Side-chain replacements in a nanobody designed against Bacillus subtilis DinB

A glutamate projects from a helix of the Bacillus subtilis protein DinB, a charged residue amid aromatic and aliphatic side chains. This helical surface and the nearby C-terminal tail form the site for the nanobody (VHH) examined here. All structures and outcomes below are computed predictions, plausible but unconfirmed by measurement.

Target sequence: MSDFAFKLYEYNVWANQQIFNRLKELPKEIYHQEIQSVFPSISHVLSHVYLSDLGWIEVFSGKTLSDALALAEQLKEQTEAKEIEEMEDLFLRLSERYILFLQQKEQLNKPLQIQNPSSGIMKTTVSELLPHVVNHGTYHRGNITAMLRQAGYASAPTDYGLYLFMTKTEKA

Starting nanobody sequence: QLQLVESGGGLVQAGGSMRLSCAASRNIFLYVLGWHRQAPGKQRELVAKILLITPDYADSVKGRFTISRDNTKNTVYLQMNSLKVEDTAVYYCAAAKLGGSWEYWGQGTQVTVSS

Folding the sequences together gives this model.
């Protein structure tokens, strides 16, 4: 179970990198371009994903949900203003933080109590929540795909099945 | 261009242990690292690989070999225990971008297991 959560997170790193690689192939103005969708631009989507992932690793590391949400709000405008390369670097560094945390296997099953002011207390573990980080990323990569199509561009493939093909097939 | 240099090979008796090291010339964080081997007259085969966290092993070495990585030293290791004569081969360090093909290769290091 915990081994599978690691594999899913490794996929999440690859999938985000596919998106950044594709965006760097496109005209630079696409990143901040206003697109009539669930977010006003691709930069807003990636900022949301980054700040959400940052919030979760803060919570895994012992911060309250309230503190994590406050941090995300504090960082929102500056994160949305960053360019593609800066956001890629932020995602890379955040991924490295996740990897270092996950290498401490005792953390995966450690009980967490997460207080949501409007919903009460959730009792859970890192191993239960880590798939949410991946699922949330997948959801919003779908939004990015749709937004790119509206702007006239194909996205990059980010399918989990493709990732498994590419990483589990032996090549010499 | 990423350069890989193996070390640690040599002669060892069957049942013994040996540790191979592979030093990379730059940051390896987003690379899958692997050890391949080629015995005389045989095709090169993947022995072990490690993604960002997750290792994977050939069936012939499971339980005996351990791959690990130290990203701060840009180094990947292969700990080989309970060595068999059949493990005799040239061992190559290799790197691939995550989701990519094996693109970078070391020069190889000889491992000889004597009975």
């Amino acid at each position: 179970m915990s081994d599978f959560a690691f594999k899913l997170y490794e996929y999440n790193v690859w999938a985000n990198q596919q998106i950044f690689n594709r965006l760097k192939e496109l005209p630079k103005e696409i990143y901040h371009q206003e697109i009539q969708s669930v977010f006003p631009s691709i930069s807003h989507v990636l900022s949301h994903v980054y700040l959400s992932d940052l919030g979760w690793i803060e919570v895994f590391s012992g911060k309250t949900l309230s503190d994590a949400l406050a941090l995300a709000e504090q960082l929102k405008e500056q994160t949305e203003a960053k360019e593609i390369e800066e956001m890629e670097d932020l995602f890379l560094r955040l991924s490295e933080r996740y990897i270092l945390f996950l290498q401490q296997k005792e953390q995966l099953n450690k009980p967490l109590q997460i207080q949501n002011p409007s919903s009460g207390i959730m009792k859970t573990t890192v191993s239960e929540l880590l798939p949410h980080v991946v699922n949330h990323g997948t959801y919003h990569r779908g939004n990015i795909t749709a937004m790119l199509r509206q702007a006239g561009y194909a996205s990059a493939p980010t399918d989990y099945g493709l990732y498994l093909f590419m990483t589990k097939t032996e090549k010499a | 261009q990423l350069q890989l240099v193996e070390s640690g090979g040599g002669l060892v008796q069957a049942g013994g242990s040996m540790r191979l090291s592979c030093a990379a010339s730059r940051n390896i964080f987003l690379y899958v690292l692997g050890w391949h081997r080629q015995a005389p007259g045989k095709q090169r085969e993947l022995v072990a690989k490690i993604l960002l966290i997750t290792p994977d092993y050939a069936d012939s070495v499971k339980g005996r070999f351990t791959i690990s990585r130290d990203n701060t030293k840009n180094t990947v290791y292969l700990q080989m225990n309970s060595l068999k004569v059949e493990d005799t081969a040239v061992y190559y360090c290799a790197a691939a971008k995550l989701g990519g093909s094996w693109e970078y290769w070391g020069q190889g290091t000889q491992v000889t297991v004597s009975s």

Numbering is sequential along each chain, without an antibody scheme. Initially, nanobody CDR2 residues Leu52, Ile53 and Thr54 hydrogen-bond through their backbone to that glutamate, DinB Glu10. In CDR1, Phe29 lies against DinB Leu92, Ser95, Glu96 and Ile99, while Leu98 of CDR3 meets DinB Trp14 and Tyr163. Each variant is compared with the parent sequence, meaning the best design so far, and its replacements are discarded unless it is superior.

The variant p.Leu51His + p.Ile53Tyr + p.Ser101Lys is predicted to be damaging. In the parent sequence, Leu51 of CDR2 rests against DinB Glu10, Ile53 sits among DinB Phe6, Ile99 and Leu102, and Ser101 of CDR3 grazes DinB Lys171. The variant cannot be placed reliably, so its contacts offer no explanation.

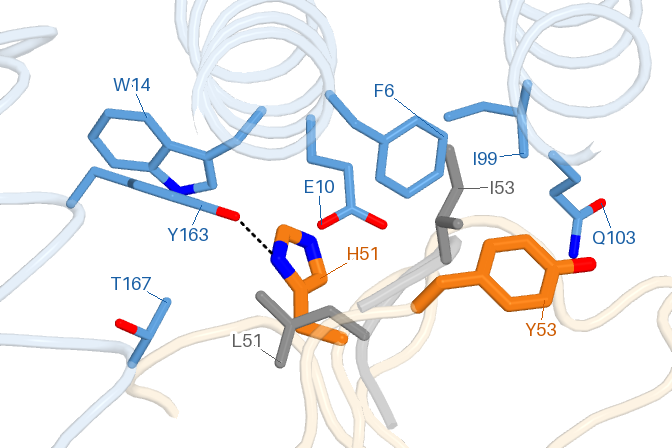
Replacements p.Ile53Tyr + p.Leu51His near DinB Phe6, Glu10, Ile99 and Tyr163, with old side chains gray, new ones orange and target residues blue. Dashes in these pictures mark polar contacts in a single prediction; the text goes by what most predictions agree on, which may be fewer bonds.

With p.Ile53Tyr alone, predicted affinity decreases. The binding mode is again uncertain, so this replacement could account for the preceding result. The hydrophobic patch that holds isoleucine may accommodate a large, hydroxyl-bearing ring poorly.

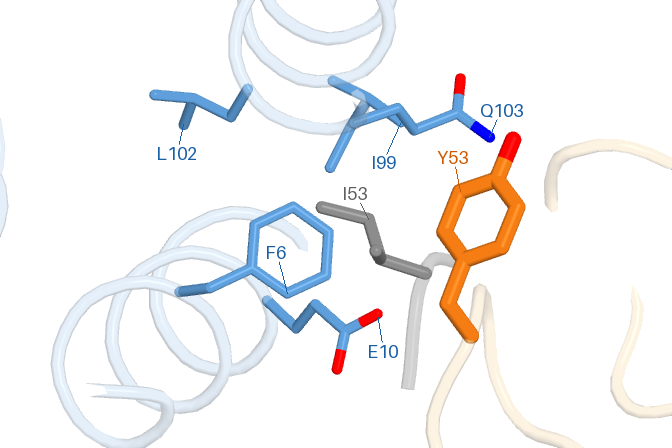
Replacement p.Ile53Tyr beside DinB Phe6, Glu10, Ile99, Leu102 and Gln103.

The combination p.Leu51Asn + p.Leu98Tyr + p.Ser101Met is predicted to be tolerated, with little net change. Asn51 stays against DinB Glu10 and adds a hydrogen bond to DinB Tyr163, whereas Tyr98 keeps DinB Trp14 but loses Tyr163. Met101 only skims the target's tail, although nanobody Gly100 and Trp102 gain contact with DinB Lys171. Gains and losses may offset each other, and the parent sequence stands.

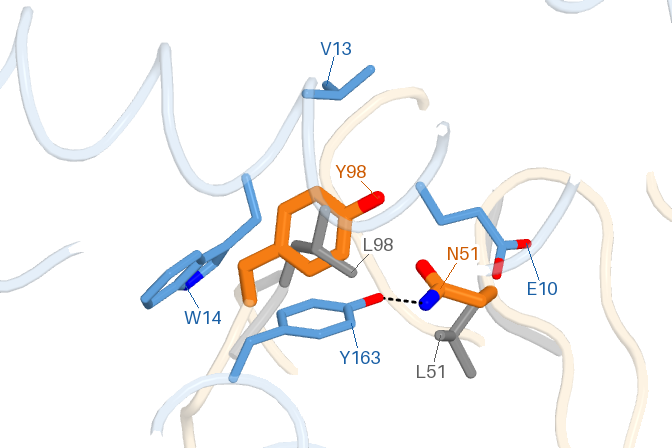
Replacements p.Leu98Tyr + p.Leu51Asn with DinB Glu10, Val13, Trp14 and Tyr163.

For p.Leu30Val + p.Leu51Arg + p.Leu52Tyr, the predicted effect is negative. Beforehand, Leu30 of CDR1 touches DinB Leu92, and Leu52 nestles against DinB Glu10, Val13 and Ile99. No dependable arrangement emerges afterwards. Disturbed aliphatic packing is a plausible cause, but the replacements cannot be assessed separately.

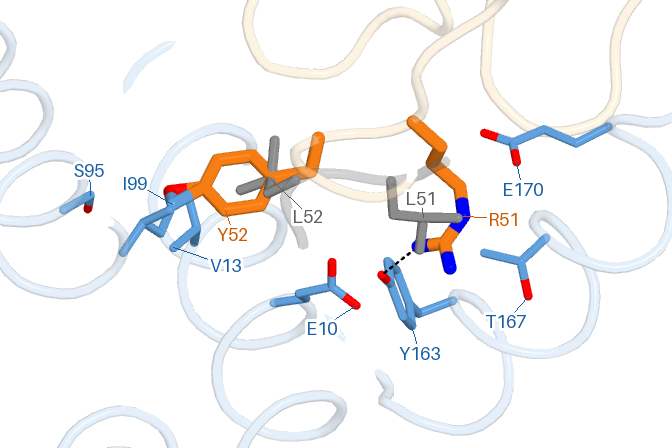
Replacements p.Leu52Tyr + p.Leu51Arg with DinB Glu10, Val13, Ile99 and Tyr163.

The variant p.Leu52Asn + p.Leu98Tyr + p.Ser101Glu is inferior by the score. Its position on the target is unresolved. Because nanobody Tyr98 appears in a tolerated combination, suspicion falls more on the loss of hydrophobic Leu52 or on the new negative charge in CDR3.

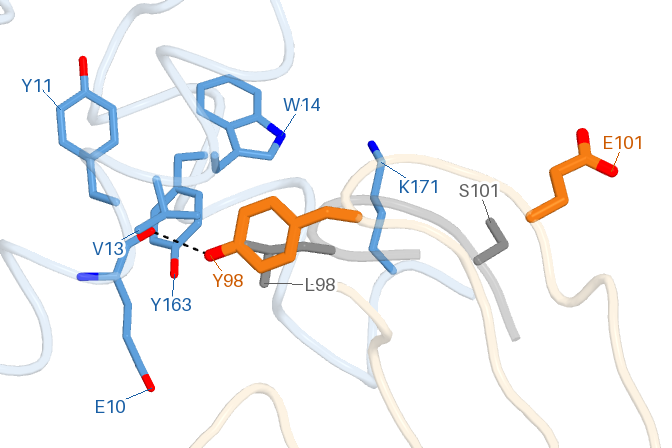
Replacements p.Leu98Tyr + p.Ser101Glu with DinB Trp14, Tyr163 and Lys171.

The single replacement p.Phe29Ile is predicted to be advantageous. The nanobody shifts, and Ile29 retains DinB Glu96 and Ile99 while exchanging Leu92 and Ser95 for Leu100. A compact, branched hydrophobic group seems to fit this helix face better than a flat ring. This variant becomes the parent sequence.

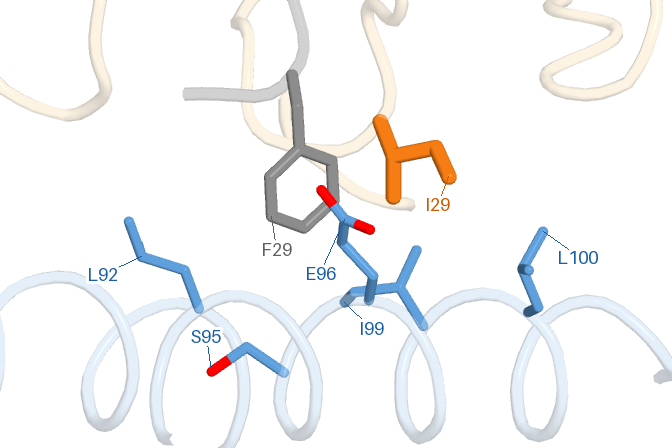
Replacement p.Phe29Ile against DinB Leu92, Ser95, Glu96, Ile99 and Leu100.

With p.Ile29Asn + p.Thr54Arg + p.Gly99Leu, predicted affinity decreases sharply. The variant has no trustworthy placement. It makes nanobody position 29 polar, removes the Thr54 hydroxyl that bonds to DinB Glu10, and adds bulk where Gly99 of CDR3 passes close to DinB Trp14, Met166 and Thr167. Any of these could contribute.

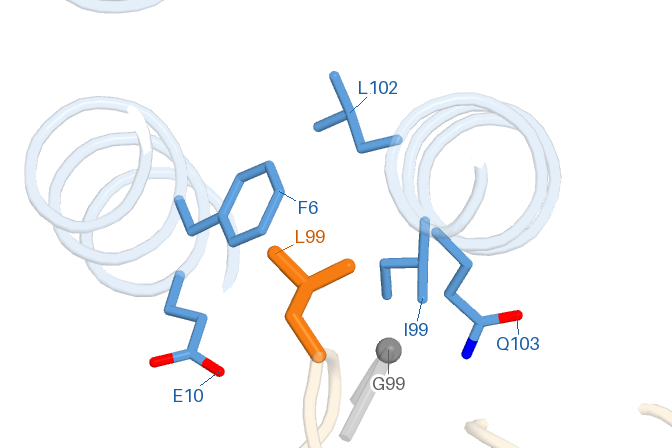
Replacement p.Gly99Leu, with the parent nanobody superposed on the variant's pose and DinB Phe6, Glu10 and Ile99 drawn.

The pair p.Leu30Tyr + p.Thr54Tyr is predicted to be strongly damaging. In the parent sequence, Leu30 lies along DinB Leu92, Ser95 and Glu96, and Thr54 engages DinB Glu10. Aromatic rings may crowd either location, although the new geometry is too uncertain to show this.

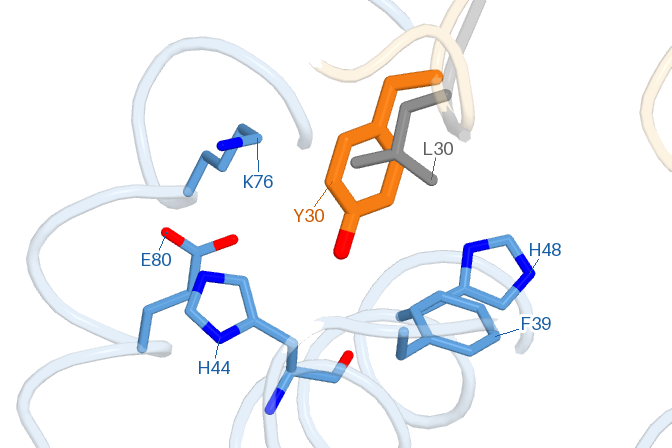
Replacement p.Leu30Tyr, with the parent nanobody superposed on the variant's pose and DinB Phe39, His44 and His48 drawn.

The predicted effect of p.Ile29Arg is negative. Arg29 leaves DinB Glu96, Ile99 and Leu100 for Gln17, and the nanobody repositions, bringing its Leu98 onto DinB Phe6. Arginine could in principle pair with the target's Glu96, but no such bridge appears, suggesting that this position serves mainly for nonpolar packing.

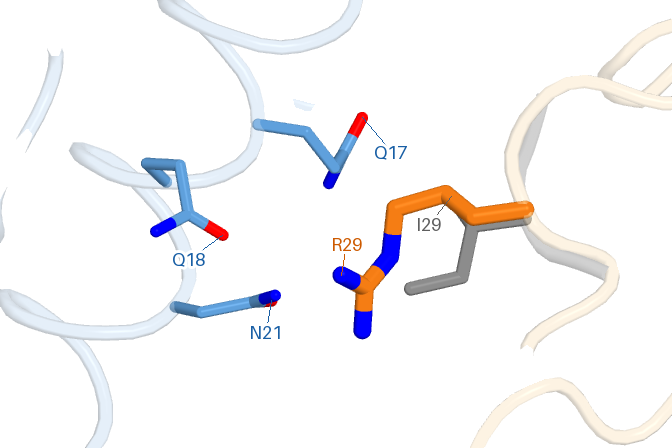
Replacement p.Ile29Arg, with the parent nanobody superposed on the variant's pose and DinB Gln17, Gln18 and Asn21 drawn.

With p.Val32Lys + p.Leu51Gly + p.Ile53Leu, predicted affinity increases. Val32 of CDR1 has no stable partner, whereas Lys32 forms a salt bridge with DinB Glu170 in the tail. Gly51 gives up most contact with DinB Glu10, and Leu53 preserves the isoleucine's interactions while also reaching DinB Gln103. As the pose adjusts, nanobody Lys49 also pairs with DinB Glu170, Trp102 of CDR3 leans on that glutamate, and framework His36 meets DinB Ala172. Closer engagement of the tail may explain the gain, but no replacement is tested alone. All three enter the parent sequence.

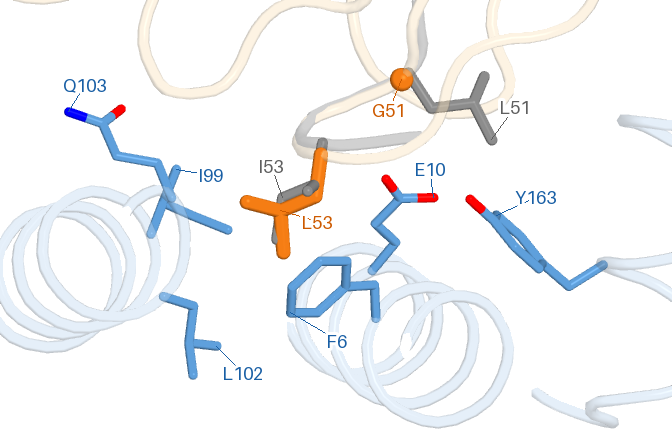
Replacements p.Ile53Leu + p.Leu51Gly with DinB Phe6, Glu10, Ile99, Leu102 and Gln103.

The variant p.Ile29Met + p.Leu52Asn is far inferior by the score. Both original side chains touch DinB Ile99, and without them no credible complex is obtained. A flexible methionine and a polar asparagine may together cover this surface poorly.

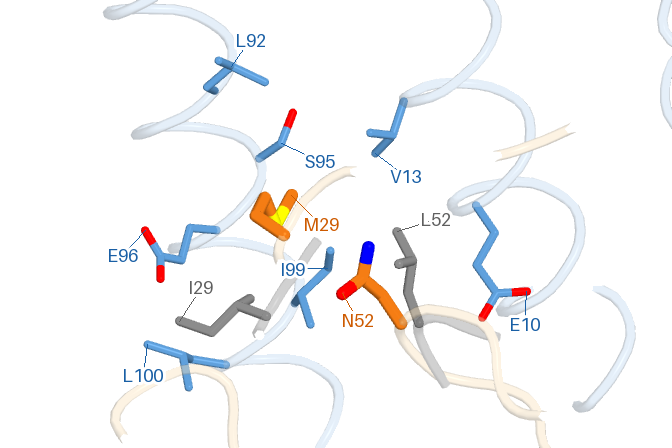
Replacements p.Ile29Met + p.Leu52Asn with DinB Glu10, Val13, Glu96, Ile99 and Leu100.

On its own, p.Leu52Asn is predicted to be severely damaging. Asn52 gains side-chain hydrogen bonds to DinB Glu10 and Gln103 but loses the leucine's contact with DinB Val13, and neighboring nanobody Leu53 loses its backbone bond to Glu10. The added polar bonds apparently cannot repay the lost hydrophobic burial and altered loop geometry. This replacement could also explain both earlier variants containing it.

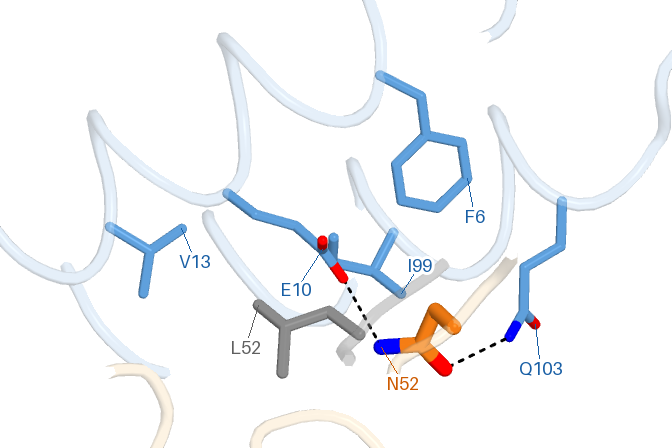
Replacement p.Leu52Asn among DinB Phe6, Glu10, Val13, Ile99 and Gln103.

For p.Ile29Gly + p.Lys32Arg + p.Leu52Met, the predicted effect is strongly negative. Glycine removes the side chain facing DinB Ile99 and Leu100, arginine reshapes the partner of DinB Glu170, and methionine alters the group beside DinB Val13. With the new contacts undetermined, the loss cannot be apportioned.

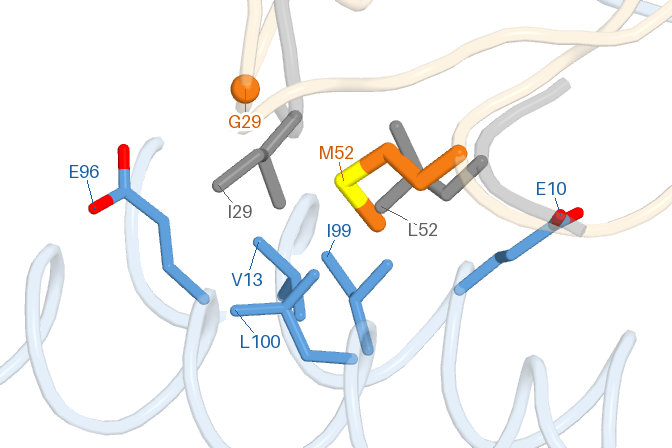
Replacements p.Leu52Met + p.Ile29Gly with DinB Glu10, Val13, Glu96, Ile99 and Leu100.

The replacement p.Ser101Pro leaves predicted affinity essentially unchanged and is not retained. Neither serine nor proline at this CDR3 position holds a lasting contact with the target. Elsewhere, hydrogen bonds from nanobody Asn27 to DinB Glu96 and from the Thr54 side chain to DinB Glu10 disappear without evident cost.

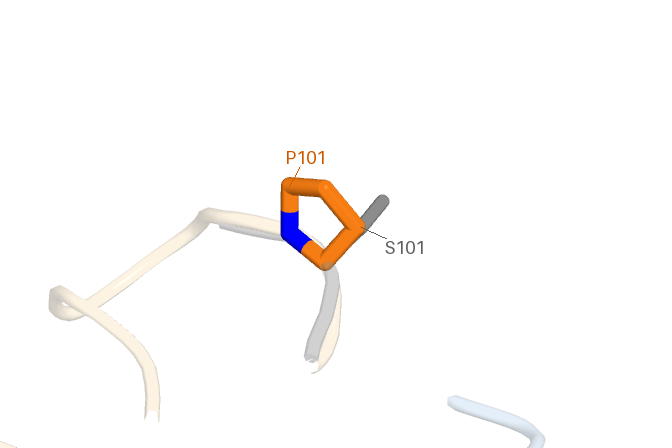
Replacement p.Ser101Pro, with no DinB residue near enough to be drawn.

The pair p.Gly100Gln + p.Ser101Lys is superior by the score and is carried forward. Gln100, like the glycine, only brushes DinB Glu170, and Lys101 finds no consistent partner. The contacts do not explain this improvement.

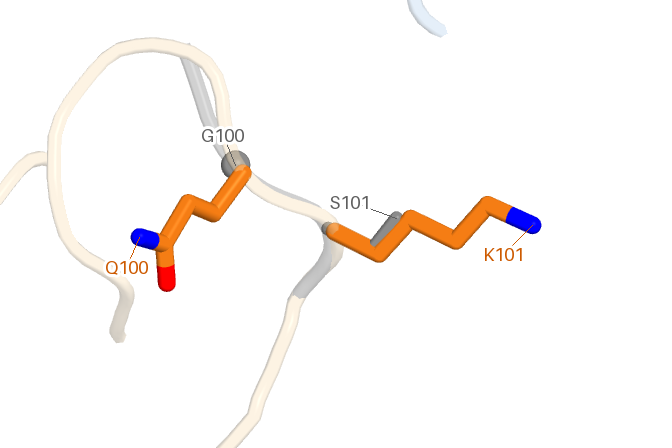
Replacements p.Gly100Gln + p.Ser101Lys, with no DinB residue within drawing range.

The best design overall carries p.Phe29Ile + p.Val32Lys + p.Leu51Gly + p.Ile53Leu + p.Gly100Gln + p.Ser101Lys. It is far superior to the starting nanobody by the score, and its interface is modelled with confidence.

Final nanobody sequence: QLQLVESGGGLVQAGGSMRLSCAASRNIILYKLGWHRQAPGKQRELVAKIGLLTPDYADSVKGRFTISRDNTKNTVYLQMNSLKVEDTAVYYCAAAKLGQKWEYWGQGTQVTVSS

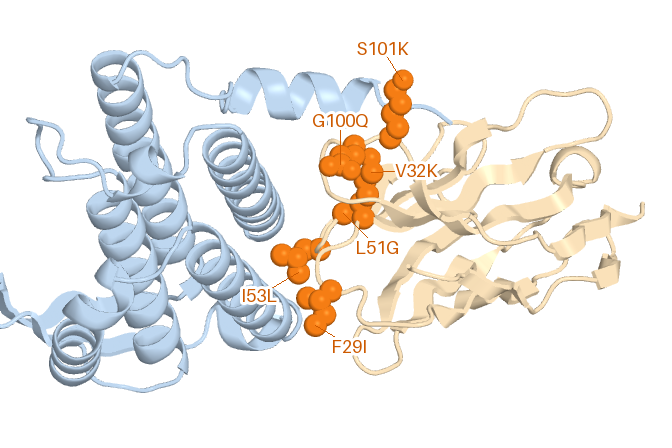
The whole final complex, with DinB pale blue, the nanobody pale orange and side chains that differ from the start as orange spheres.

The predictions favor a binder whose CDR2 backbone at positions 52 to 54 hydrogen-bonds to DinB Glu10, with aliphatic side chains covering the surrounding helices. These are leucine at 52 against DinB Val13 and Ile99, leucine or isoleucine at 53 against DinB Phe6 and Leu102, and isoleucine at 29 against DinB Ile99 and Leu100. Nanobody Leu30, Thr54 and Leu98 extend this surface, although they are varied only in combinations. At the tail, the favored design pairs its Lys32 and Lys49 with DinB Glu170, while binder positions 51 and 101 accept several kinds of residue. The predictions disfavor asparagine at 52, tyrosine at 53 and arginine at 29, which suggests keeping polar or oversized groups off the hydrophobic patch even when they offer extra hydrogen bonds.